# Reading an Antibody Interface on an Excisionase-Family DNA-Binding Domain

How can an antibody grip a small surface that carries both kinds of charge? Here lysines and arginines bring positive charge, glutamates bring negative charge close by, and a few nonpolar or aromatic side chains sit among them. A binder must meet each charge with a suitable partner and still cover the greasy spots. The target is a bacterial DNA-binding domain of the excisionase family. Structures and effects alike come from a prediction model rather than measurement, and real binding may differ.

Target sequence: MDKEYQREDEIMTISEVAKYLKISEVTTYKFVQEGKIQGFKVGRHWRVKRSDLVEFIEKQRRVEPT

Starting antibody, heavy and light variable domains: VH: EVQLQQSGAELVRPGALVKLSCKASGFSITDYSMHWVKQRPEQGLEWIGRIFAEDNELIYDPKFQGKASITADTSSNTAYLQLSSLTSEDTAVYYCARLYSSGDEYKFDYWGQGTSVTVSS VL: DIQMTQSPASLSVSVGETVTITCRASENIDNELAWYQQKQGKSPQLLVYAASNLADGVPSRFSGSGSGTQYSLKINSLQSEDFGNYYCQHASLFEPNTFGGGTKLEIK

Predicted structure:
Amino acid sequence: MDKEYQREDEIMTISEVAKYLKISEVTTYKFVQEGKIQGFKVGRHWRVKRSDLVEFIEKQRRVEPT
Amino acid sequence: EVQLQQSGAELVRPGALVKLSCKASGFSITDYSMHWVKQRPEQGLEWIGRIFAEDNELIYDPKFQGKASITADTSSNTAYLQLSSLTSEDTAVYYCARLYSSGDEYKFDYWGQGTSVTVSS
Amino acid sequence: DIQMTQSPASLSVSVGETVTITCRASENIDNELAWYQQKQGKSPQLLVYAASNLADGVPSRFSGSGSGTQYSLKINSLQSEDFGNYYCQHASLFEPNTFGGGTKLEIK
């Protein structure tokens, strides 16, 4: 059913991503600008799909801590 | 409660160096960019530059490169503006301000009270 | 750097009149614009951010508008406490935060 896809369609601002990750907006902006977090622009402003944020988190989990 | 408390007035001679402080309370300067603004007597506001203390990232207006040096001390939650080779053109009130950001909306929501610097011979 | 051109440089108007101050950016700034009021001897105070959002505690007679490169601050029914200086600013997280040249508002 198409409803399952709607949970992954949330569009987040830099501020929202930063709050979610508990990091600064400057650091978040750098991650998005550098492509570490996949994002896209609307005018001058970055946006991040929640699914792409989840993908970033999964990449961080693959690096085993000591 | 958010506050920015700036250091006291300075009376200095030409060629000297001065270091102004801006102590933050109610927030950590590692979470916001801290900005400095110059206002000469009866003149407009001139943006000097800013620091993001978490990664020591600096941006200056080209007019102030070589004149201004912005630093921060996260342990004391204080931003600094150093002005070198002072001339009469540096006589001004200097403000610090915090940039607040939420969802691409940016504003200087809190300002320090200003520090008067007077350069006289 | 983005240049902010503010006009007029000064206005002399009566209480009760409506005034408009304009600000032009040298390139599209996508509503990254703030307006400040500064009373003599005081720090600037935020009036408007994101081109049209009124800051907390600011009277509703103030309003901001515009998009792209052109922005305005409007003061309806001017009050005597509204005299002072007004500045527009390109407000940005990652770029220089350039101010306009200012507008001195004098009450007749």
């Amino acid at each position: 059913m198409d409803k399952e896809y709607q949970r992954e369609d949330e569009i987040m601002t830099i501020s929202e991503v930063a709050k979610y990750l508990k990091i600064s907006e400057v650091t978040t902006y750098k991650f998005v600008q550098e492509g570490k977090i996949q994002g896209f622009k609307v005018g001058r402003h970055w946006r991040v799909k929640r699914s792409d944020l989840v993908e970033f988190i999964e990449k961080q989990r693959r690096v085993e801590p000591t | 409660e958010v506050q920015l408390q700036q250091s006291g007035a300075e009376l200095v001679r030409p060629g000297a160096l001065v270091k102004l402080s801006c102590k933050a309370s109610g927030f950590s300067i590692t979470d916001y960019s801290m900005h400095w603004v110059k206002q000469r007597p009866e003149q407009g506001l001139e943006w000097i530059g800013r620091i993001f203390a978490e990664d020591n990232e600096l941006i200056y207006d080209p007019k102030f490169q070589g004149k201004a040096s912005i630093t921060a001390d996260t342990s004391s939650n204080t931003a600094y503006l150093q002005l070198s080779s002072l001339t009469s053109e540096d006589t001004a009130v200097y403000y610090c301000a915090r940039l607040y950001s939420s969802g691409d909306e940016y504003k200087f929501d809190y300002w320090g009270q200003g520090t008067s610097v007077t350069v006289s011979s | 750097d983005i240049q902010m051109t503010q006009s007029p440089a000064s206005l002399s108007v009566s209480v009760g009149e409506t005034v408009t101050i304009t600000c032009r950016a040298s390139e599209n700034i996508d509503n990254e614009l703030a307006w400040y009021q500064q009373k003599q001897g005081k720090s600037p105070q935020l009036l408007v951010y994101a081109a049209s959002n009124l800051a907390d505690g600011v009277p509703s007679r103030f309003s901001g508008s515009g998009s792209g490169t052109q922005y305005s601050l409007k003061i309806n029914s001017l009050q005597s406490e509204d005299f002072g200086n007004y500045y527009c600013q390109h407000a940005s997280l990652f770029e220089p935060n350039t101010f306009g040249g200012g507008t001195k508002l004098e009450i007749k």

Residues are numbered sequentially along each chain. In the starting model, heavy Asp55 and Glu57 form salt bridges with the target's Lys30, and heavy Asp104 forms one with Arg47. Light Glu27 and Glu95 do the same with Arg44, while light Phe94 rests on Tyr29. This design is the first parent; each round is compared with the parent of the moment.

1. What happens with arginine in place of Glu54 (CDR-H2) and of Ser102 (CDR-H3) in the heavy chain, and tryptophan in place of Glu32 (CDR-L1) in the light chain? Predicted binding is reduced, and the parent stays. Light Glu32 had hydrogen-bonded to the target's His45, whereas heavy Glu54 and Ser102 made only marginal contacts. None of the new side chains is placed with confidence, so the loss cannot be apportioned; one possible factor is that tryptophan lacks the acid group that met His45.

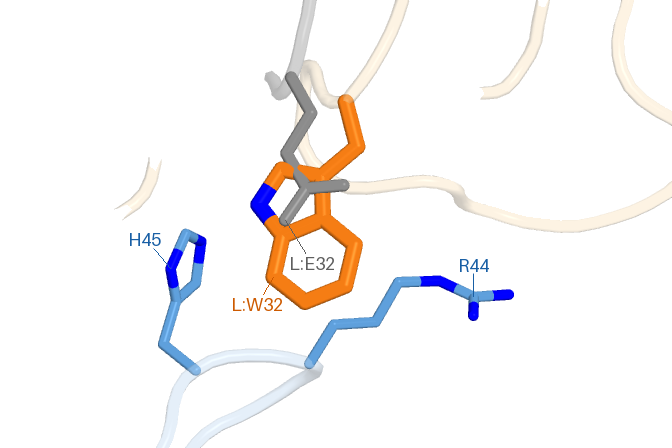
Tryptophan in place of light Glu32, near the target's Arg44 and His45; old side chain gray, new one orange, target residues blue. The close-ups each come from a single predicted structure, whose polar contacts are dashed; some don't hold up in repeat predictions, and the text doesn't count them.

2. Does it matter if heavy Ser102, in CDR-H3, gives way to glycine? Predicted binding is unchanged, and the parent is kept. The serine only grazed the target's Ser15 and Glu25, and the glycine still grazes Ser15. Probably little was lost because the serine side chain was doing little.

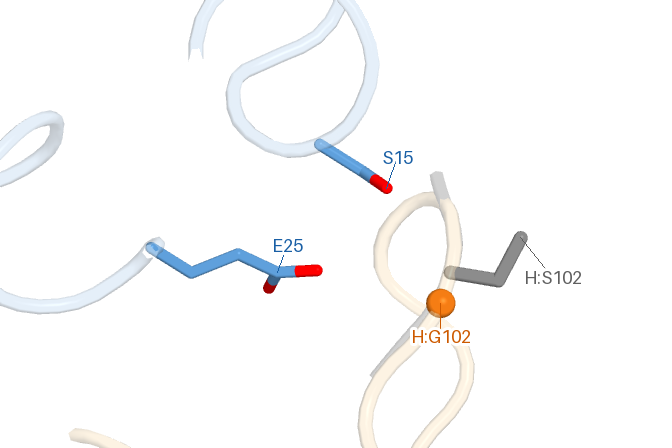
Glycine in place of heavy Ser102, near the target's Ser15 and Glu25.

3. How does the light chain fare with aspartate in place of Glu27, glutamate in place of Asp30 (both CDR-L1) and aspartate in place of Glu95 (CDR-L3)? The prediction shows no real difference, so the parent remains. Asp27 loses the salt bridge to the target's Arg44, but Asp95 keeps its own, and Glu30 still hydrogen-bonds to the Arg44 backbone while also touching Gly43. Elsewhere, light Asn28 loses its backbone hydrogen bond to Arg44, and heavy Glu54 gains one to Thr27. All three replacements preserve negative charge, which may be why the balance holds.

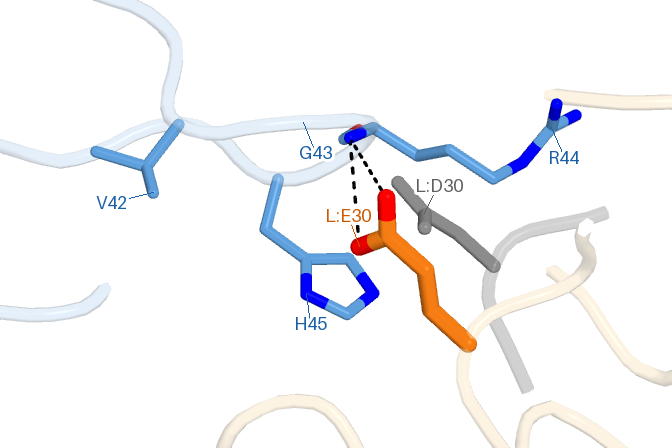
Glutamate in place of light Asp30, near the target's Val42, Gly43, Arg44 and His45.

4. What does lysine in place of light Asn28, in CDR-L1, do? Predicted binding is again level with the parent, which is retained. The old residue's backbone hydrogen-bonds to the target's Arg44, and so does the new one's. Since that contact does not use the side chain, changing the side chain plausibly matters little.

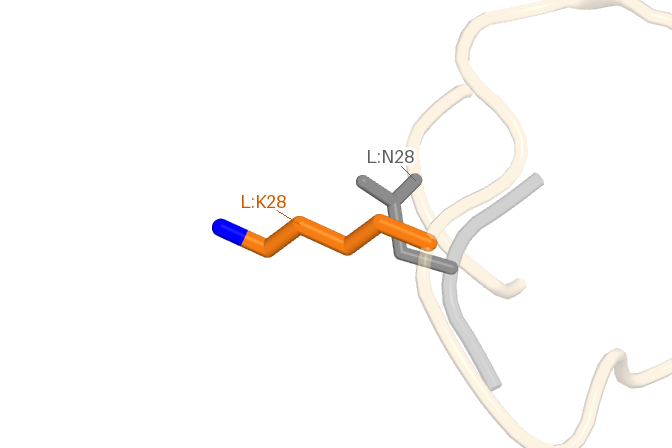
Lysine in place of light Asn28, with no target residue close enough to be drawn.

5. What if heavy Gly103, in CDR-H3, becomes serine? This replacement is predicted to boost binding greatly, and the design becomes the new parent. Glycine made only slight contact with the target's Thr13 and Ser15. Serine hydrogen-bonds to Thr13 and rests against it, while its backbone hydrogen-bonds to Ser15; light Phe94 also comes to touch Glu25. With just one replacement made, the predicted gain belongs to it, and the likely reason is that serine brings a polar side chain where glycine has none.

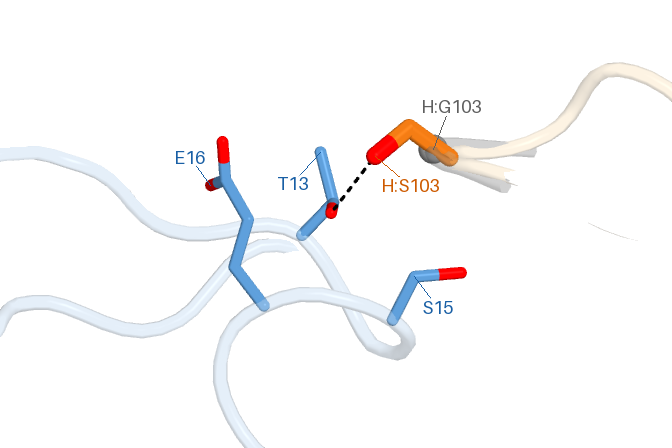
Serine in place of heavy Gly103, near the target's Thr13, Ser15 and Glu16.

6. In the heavy chain, what follows from leucine in place of Phe52 and tryptophan in place of Asp55 (both CDR-H2), with glutamate in place of Asp104 (CDR-H3)? Predicted binding is unchanged, so the parent stays. Phe52 had touched the target's Ser24 and Val26; Leu52 reaches Val26, Tyr29 and Lys30. Asp55 gives up hydrogen bonds to Ser24 and Thr27, while Trp55 spreads over Val26, Thr27 and Lys30. Glu104 keeps Asp104's salt bridge to Arg47. The whole pose shifts, and heavy Ser103 loses its contacts with Thr13, so new nonpolar contact may simply be offsetting lost polar contact.

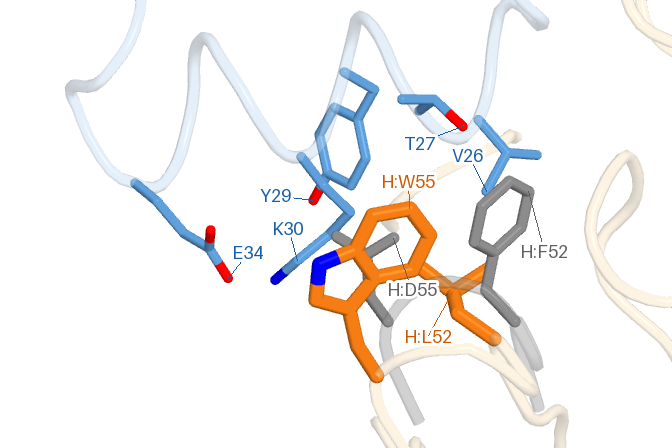
Leucine in place of heavy Phe52 and tryptophan in place of heavy Asp55, near the target's Val26, Thr27, Tyr29, Lys30 and Glu34, with the old binder laid onto the new pose.

7. Suppose the same leucine and tryptophan replace heavy Phe52 and Asp55, this time with alanine in place of light Phe94 in CDR-L3. How does that compare? It comes out ahead in the prediction and becomes the new parent. Leu52 and Trp55 again cover the target's Val26 and Lys30, and Leu52 also meets Tyr29. Ala94 drops Glu25 but keeps Tyr29, which light Leu93 now touches too. Broad nonpolar cover may help, but round 6 had the same heavy pair in CDR-H2 without a gain, so either Ala94 or the retained Asp104 could make the difference.

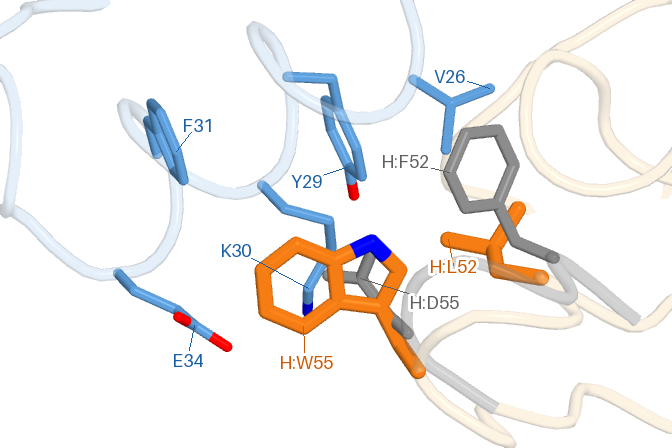
Leucine in place of heavy Phe52 and tryptophan in place of heavy Asp55, near the target's Val26, Tyr29, Lys30, Phe31 and Glu34, with the old binder laid onto the new pose.

8. What is the effect of glutamate in place of heavy Asp104 (CDR-H3), phenylalanine in place of light Asp30 (CDR-L1) and tyrosine in place of light Leu93 (CDR-L3)? Together they are predicted to impair binding, and the parent holds. Glu104 keeps both the contact with the target's His45 and the salt bridge to Arg47, and Tyr93 adds Val26 to Tyr29. Phe30, however, loses the hydrogen bond to the Arg44 backbone. Swapping an acid for a nonpolar ring beside an arginine may be part of the cost, though the set cannot be untangled.

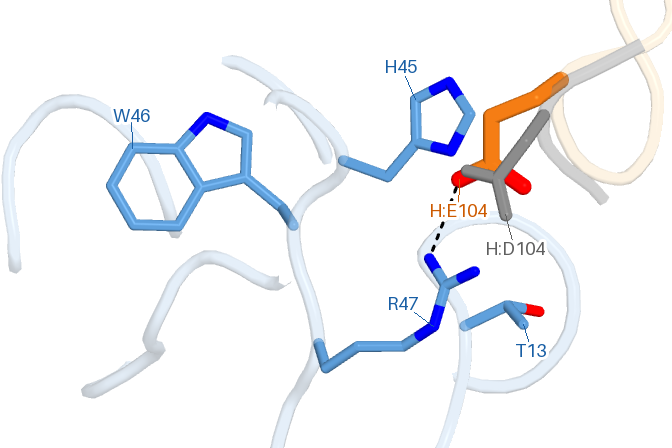
Glutamate in place of heavy Asp104, near the target's Thr13, His45, Trp46 and Arg47.

9. Could the heavy chain take glutamate in place of Trp55 (CDR-H2), valine in place of Ser101 and threonine in place of Ser102 (both CDR-H3)? Predicted binding is much weaker, and the parent stands. Glu55 still touches the target's Lys30 but leaves Val26. Val101 touches Glu25 where Ser101 had hydrogen-bonded to it, and Thr102 gains a backbone hydrogen bond to that same residue. One likely factor is that valine's side chain cannot hydrogen-bond.

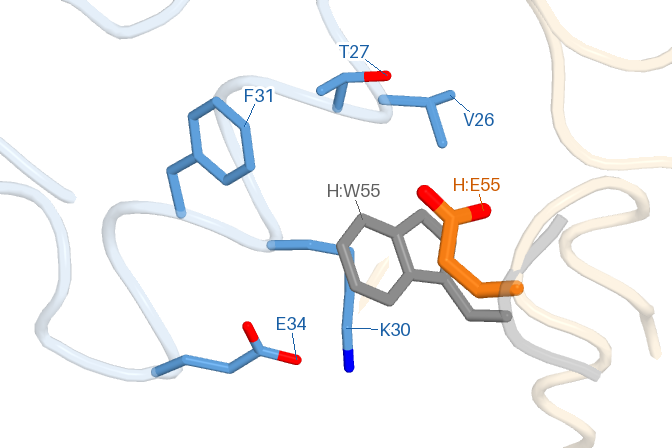
Glutamate in place of heavy Trp55, near the target's Val26, Thr27, Lys30, Phe31 and Glu34.

10. How about arginine in place of heavy Asp31 (CDR-H1), tyrosine in place of heavy Trp55 (CDR-H2) and serine in place of light Asp30 (CDR-L1)? The trio falls behind in the prediction, leaving the parent in place. Arg31 still touches the target's Ser24, as Asp31 did. Tyr55 keeps Lys30 but loses Val26, and light Ser30 loses the hydrogen bond to the Arg44 backbone. Tyrosine's smaller aromatic surface may contribute, but no single replacement can be blamed.

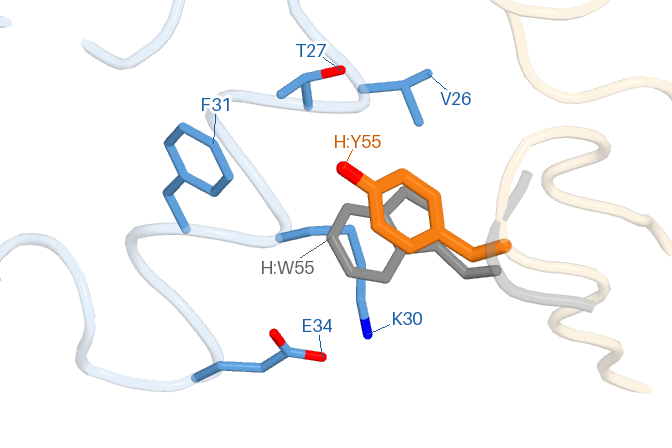
Tyrosine in place of heavy Trp55, near the target's Val26, Thr27, Lys30, Phe31 and Glu34.

11. In the heavy chain, what do leucine in place of Asp31, aspartate in place of Ser33 (both CDR-H1) and tryptophan in place of Leu52 (CDR-H2) bring? Predicted binding is reduced, and the parent survives. Trp52 touches the same target residues as Leu52: Val26, Tyr29 and Lys30. Leu31 has only a slight hold on Ser24, and Asp33 is as marginal at Val26 as Ser33 was. Heavy Glu57 now lies near the target's Glu34, and repulsion between these like charges may add to the loss.

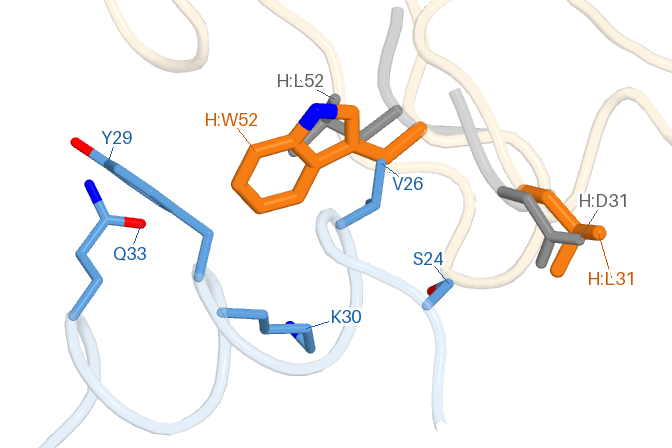
Tryptophan in place of heavy Leu52 and leucine in place of heavy Asp31, near the target's Ser24, Val26, Tyr29, Lys30 and Gln33.

12. What if only light Leu93, in CDR-L3, is cut back to alanine? The replacement is predicted to weaken binding, and the parent is unchanged. Leucine rests against the target's Tyr29; alanine scarcely reaches it. The smaller side chain probably offers too little nonpolar surface, and here the effect is isolated.

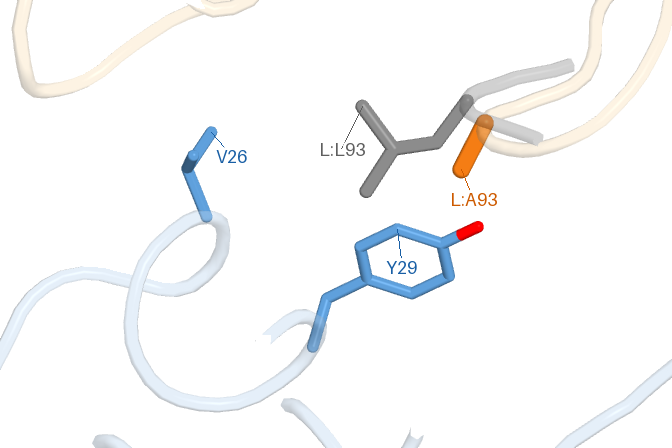
Alanine in place of light Leu93, near the target's Val26 and Tyr29.

13. And if glutamate in place of heavy Trp55, in CDR-H2, is the sole replacement? Predicted binding is weaker, so the parent stays. Glu55 keeps contact with the target's Lys30 but loses Val26, as in round 9. An opposite charge near the lysine apparently does not repay the lost nonpolar contact. The drop is smaller than in round 9, which suggests that the CDR-H3 replacements there added to the damage.

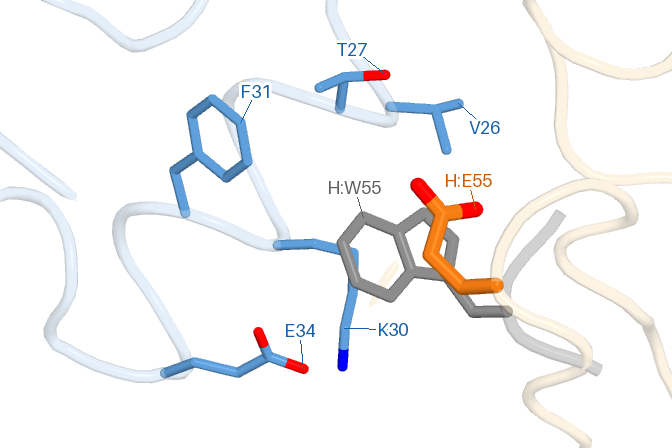
Glutamate alone in place of heavy Trp55, near the target's Val26, Thr27, Lys30, Phe31 and Glu34.

14. What comes of aspartate in place of heavy Trp55 (CDR-H2) and of heavy Ser101 (CDR-H3), along with alanine in place of light Pro96 (CDR-L3)? They are predicted to diminish binding severely, and the parent remains. Asp55 does form a salt bridge with the target's Lys30, yet it also sits near Glu34 and loses Val26. Asp101 replaces a hydrogen bond to Glu25 with a close approach of two negative charges, a plausible source of repulsion. Position 96 has no steady target contact either way.

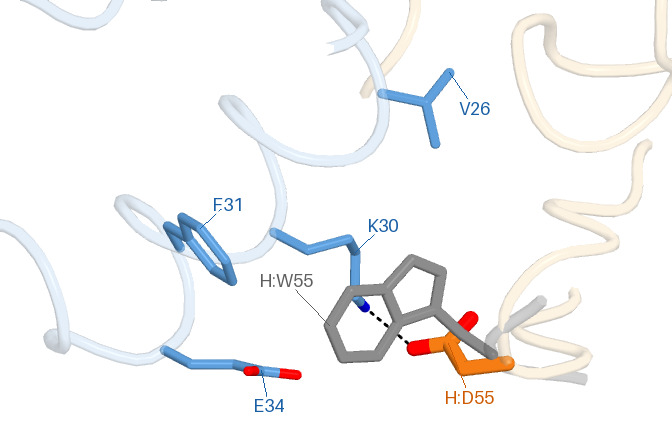
Aspartate in place of heavy Trp55, near the target's Val26, Lys30, Phe31 and Glu34.

15. Can CDR-H3 take alanine in place of heavy Ser102 and glycine in place of heavy Ser103, while phenylalanine returns in place of light Ala94 in CDR-L3? Predicted binding is reduced, and the parent holds. The contacts do not explain why: both heavy positions touch the target as slightly as before, and Phe94 rests on Tyr29 just as Ala94 did.

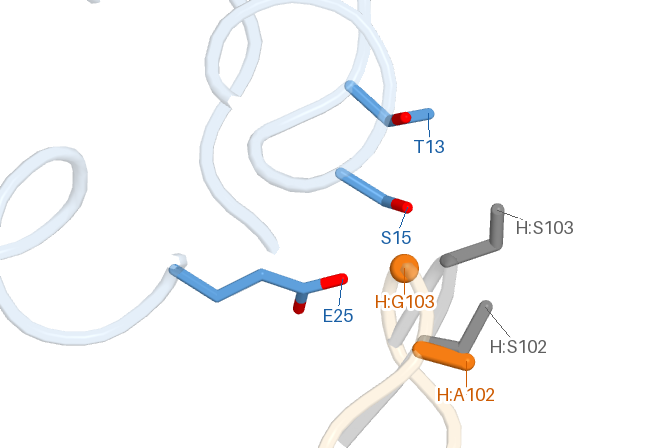
Glycine in place of heavy Ser103 and alanine in place of heavy Ser102, near the target's Thr13, Ser15 and Glu25.

16. What do asparagine in place of heavy Ser103 (CDR-H3), aspartate in place of light Glu32 (CDR-L1) and glutamate in place of light Ala94 (CDR-L3) do together? Predicted binding is improved, and this design becomes the parent. Asn103 hydrogen-bonds to the target's Thr13, and its backbone to Ser15, where Ser103 had only slight contact. Asp32 keeps the hydrogen bond to His45 but leaves Arg44. Glu94 stays against Tyr29 and adds a salt bridge to Lys41 and a hydrogen bond to Trp46. Opposite charges meeting at Lys41 may well help, though the gain belongs to the set.

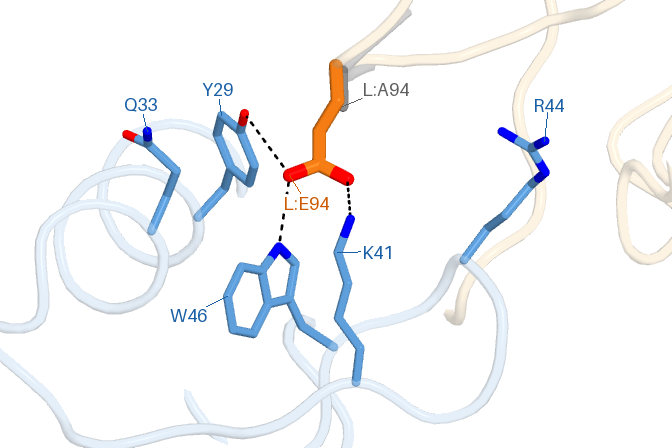
Glutamate in place of light Ala94, near the target's Tyr29, Gln33, Lys41, Arg44 and Trp46.

17. How does the heavy chain respond to valine in place of Asp31, arginine in place of Ser33 (both CDR-H1) and methionine in place of Leu52 (CDR-H2)? Predicted binding is far weaker, and the parent stays. Asp31 had touched the target's Ser24, and Leu52 had covered Val26, Tyr29 and Lys30. None of the new side chains is placed with confidence, so the contacts cannot say which one does the harm.

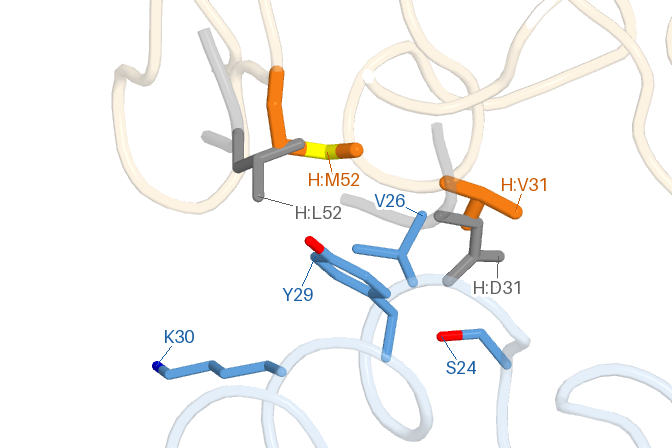
Methionine in place of heavy Leu52 and valine in place of heavy Asp31, near the target's Ser24, Val26, Tyr29 and Lys30.

18. What about aspartate in place of heavy Asn103, asparagine in place of heavy Asp104 (both CDR-H3) and valine in place of light Asp32 (CDR-L1)? The set comes out far behind in the prediction, and the parent is kept. Asp103 still hydrogen-bonds to the target's Thr13 but loses the backbone bond to Ser15. Asn104 hydrogen-bonds to His45 but gives up the salt bridge to Arg47, and Val32 hardly meets His45. Neutral asparagine cannot pair charges with an arginine, which is one likely cost among several.

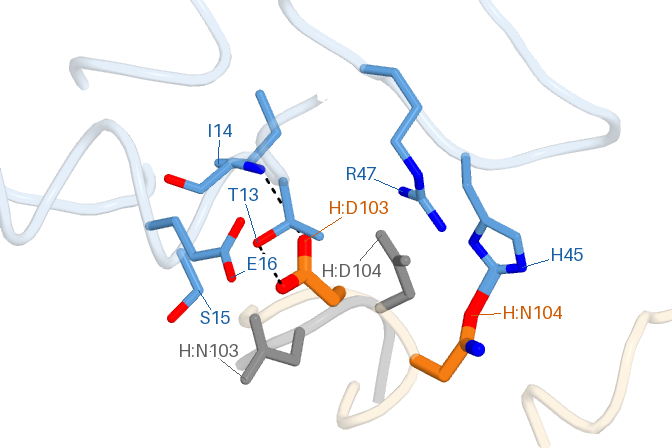
Aspartate in place of heavy Asn103 and asparagine in place of heavy Asp104, near the target's Thr13, Ile14, Ser15, Glu16, His45 and Arg47.

The design from round 16 is the overall best, with predicted binding far stronger than that of the starting antibody.

Final antibody, heavy and light variable domains: VH: EVQLQQSGAELVRPGALVKLSCKASGFSITDYSMHWVKQRPEQGLEWIGRILAEWNELIYDPKFQGKASITADTSSNTAYLQLSSLTSEDTAVYYCARLYSSNDEYKFDYWGQGTSVTVSS VL: DIQMTQSPASLSVSVGETVTITCRASENIDNDLAWYQQKQGKSPQLLVYAASNLADGVPSRFSGSGSGTQYSLKINSLQSEDFGNYYCQHASLEEPNTFGGGTKLEIK

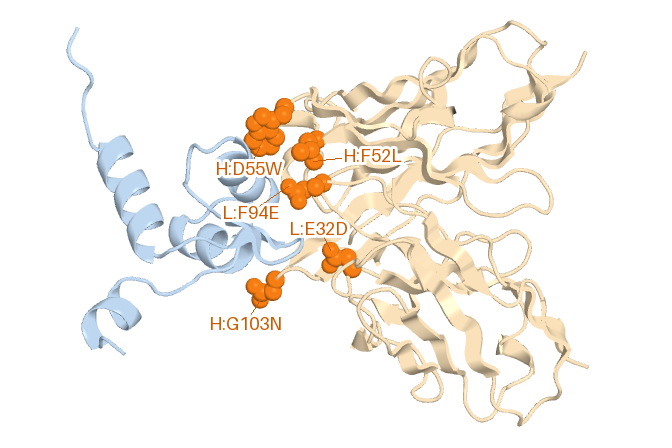
The whole final complex, target pale blue and binder pale orange, with the side chains that differ from the start as orange spheres.

What does this target want from a binder? The clearest predictions come from single replacements. They favor a small polar side chain over glycine at heavy 103, facing Thr13 and Ser15; tryptophan over glutamate at heavy 55, across Val26 and Lys30; and leucine over alanine at light 93, against Tyr29. Leucine at heavy 52 also belongs to the best design, though it was never tested alone.

Acids appear to suit the basic side: heavy Asp104 toward Arg47, light Asp32 toward His45, light Glu94 toward Lys41, and light Glu95 toward Arg44. Support for these is less certain, because their replacements always came in groups. Light 28 and heavy 102 seem more forgiving, at least toward lysine and glycine respectively.

The predictions advise against giving up the nonpolar cover at heavy 55 for an acid, even with Lys30 nearby. They also counsel caution about negative charge near Glu25 or Glu34, and about nonpolar side chains in place of the light-chain acids at 30 and 32.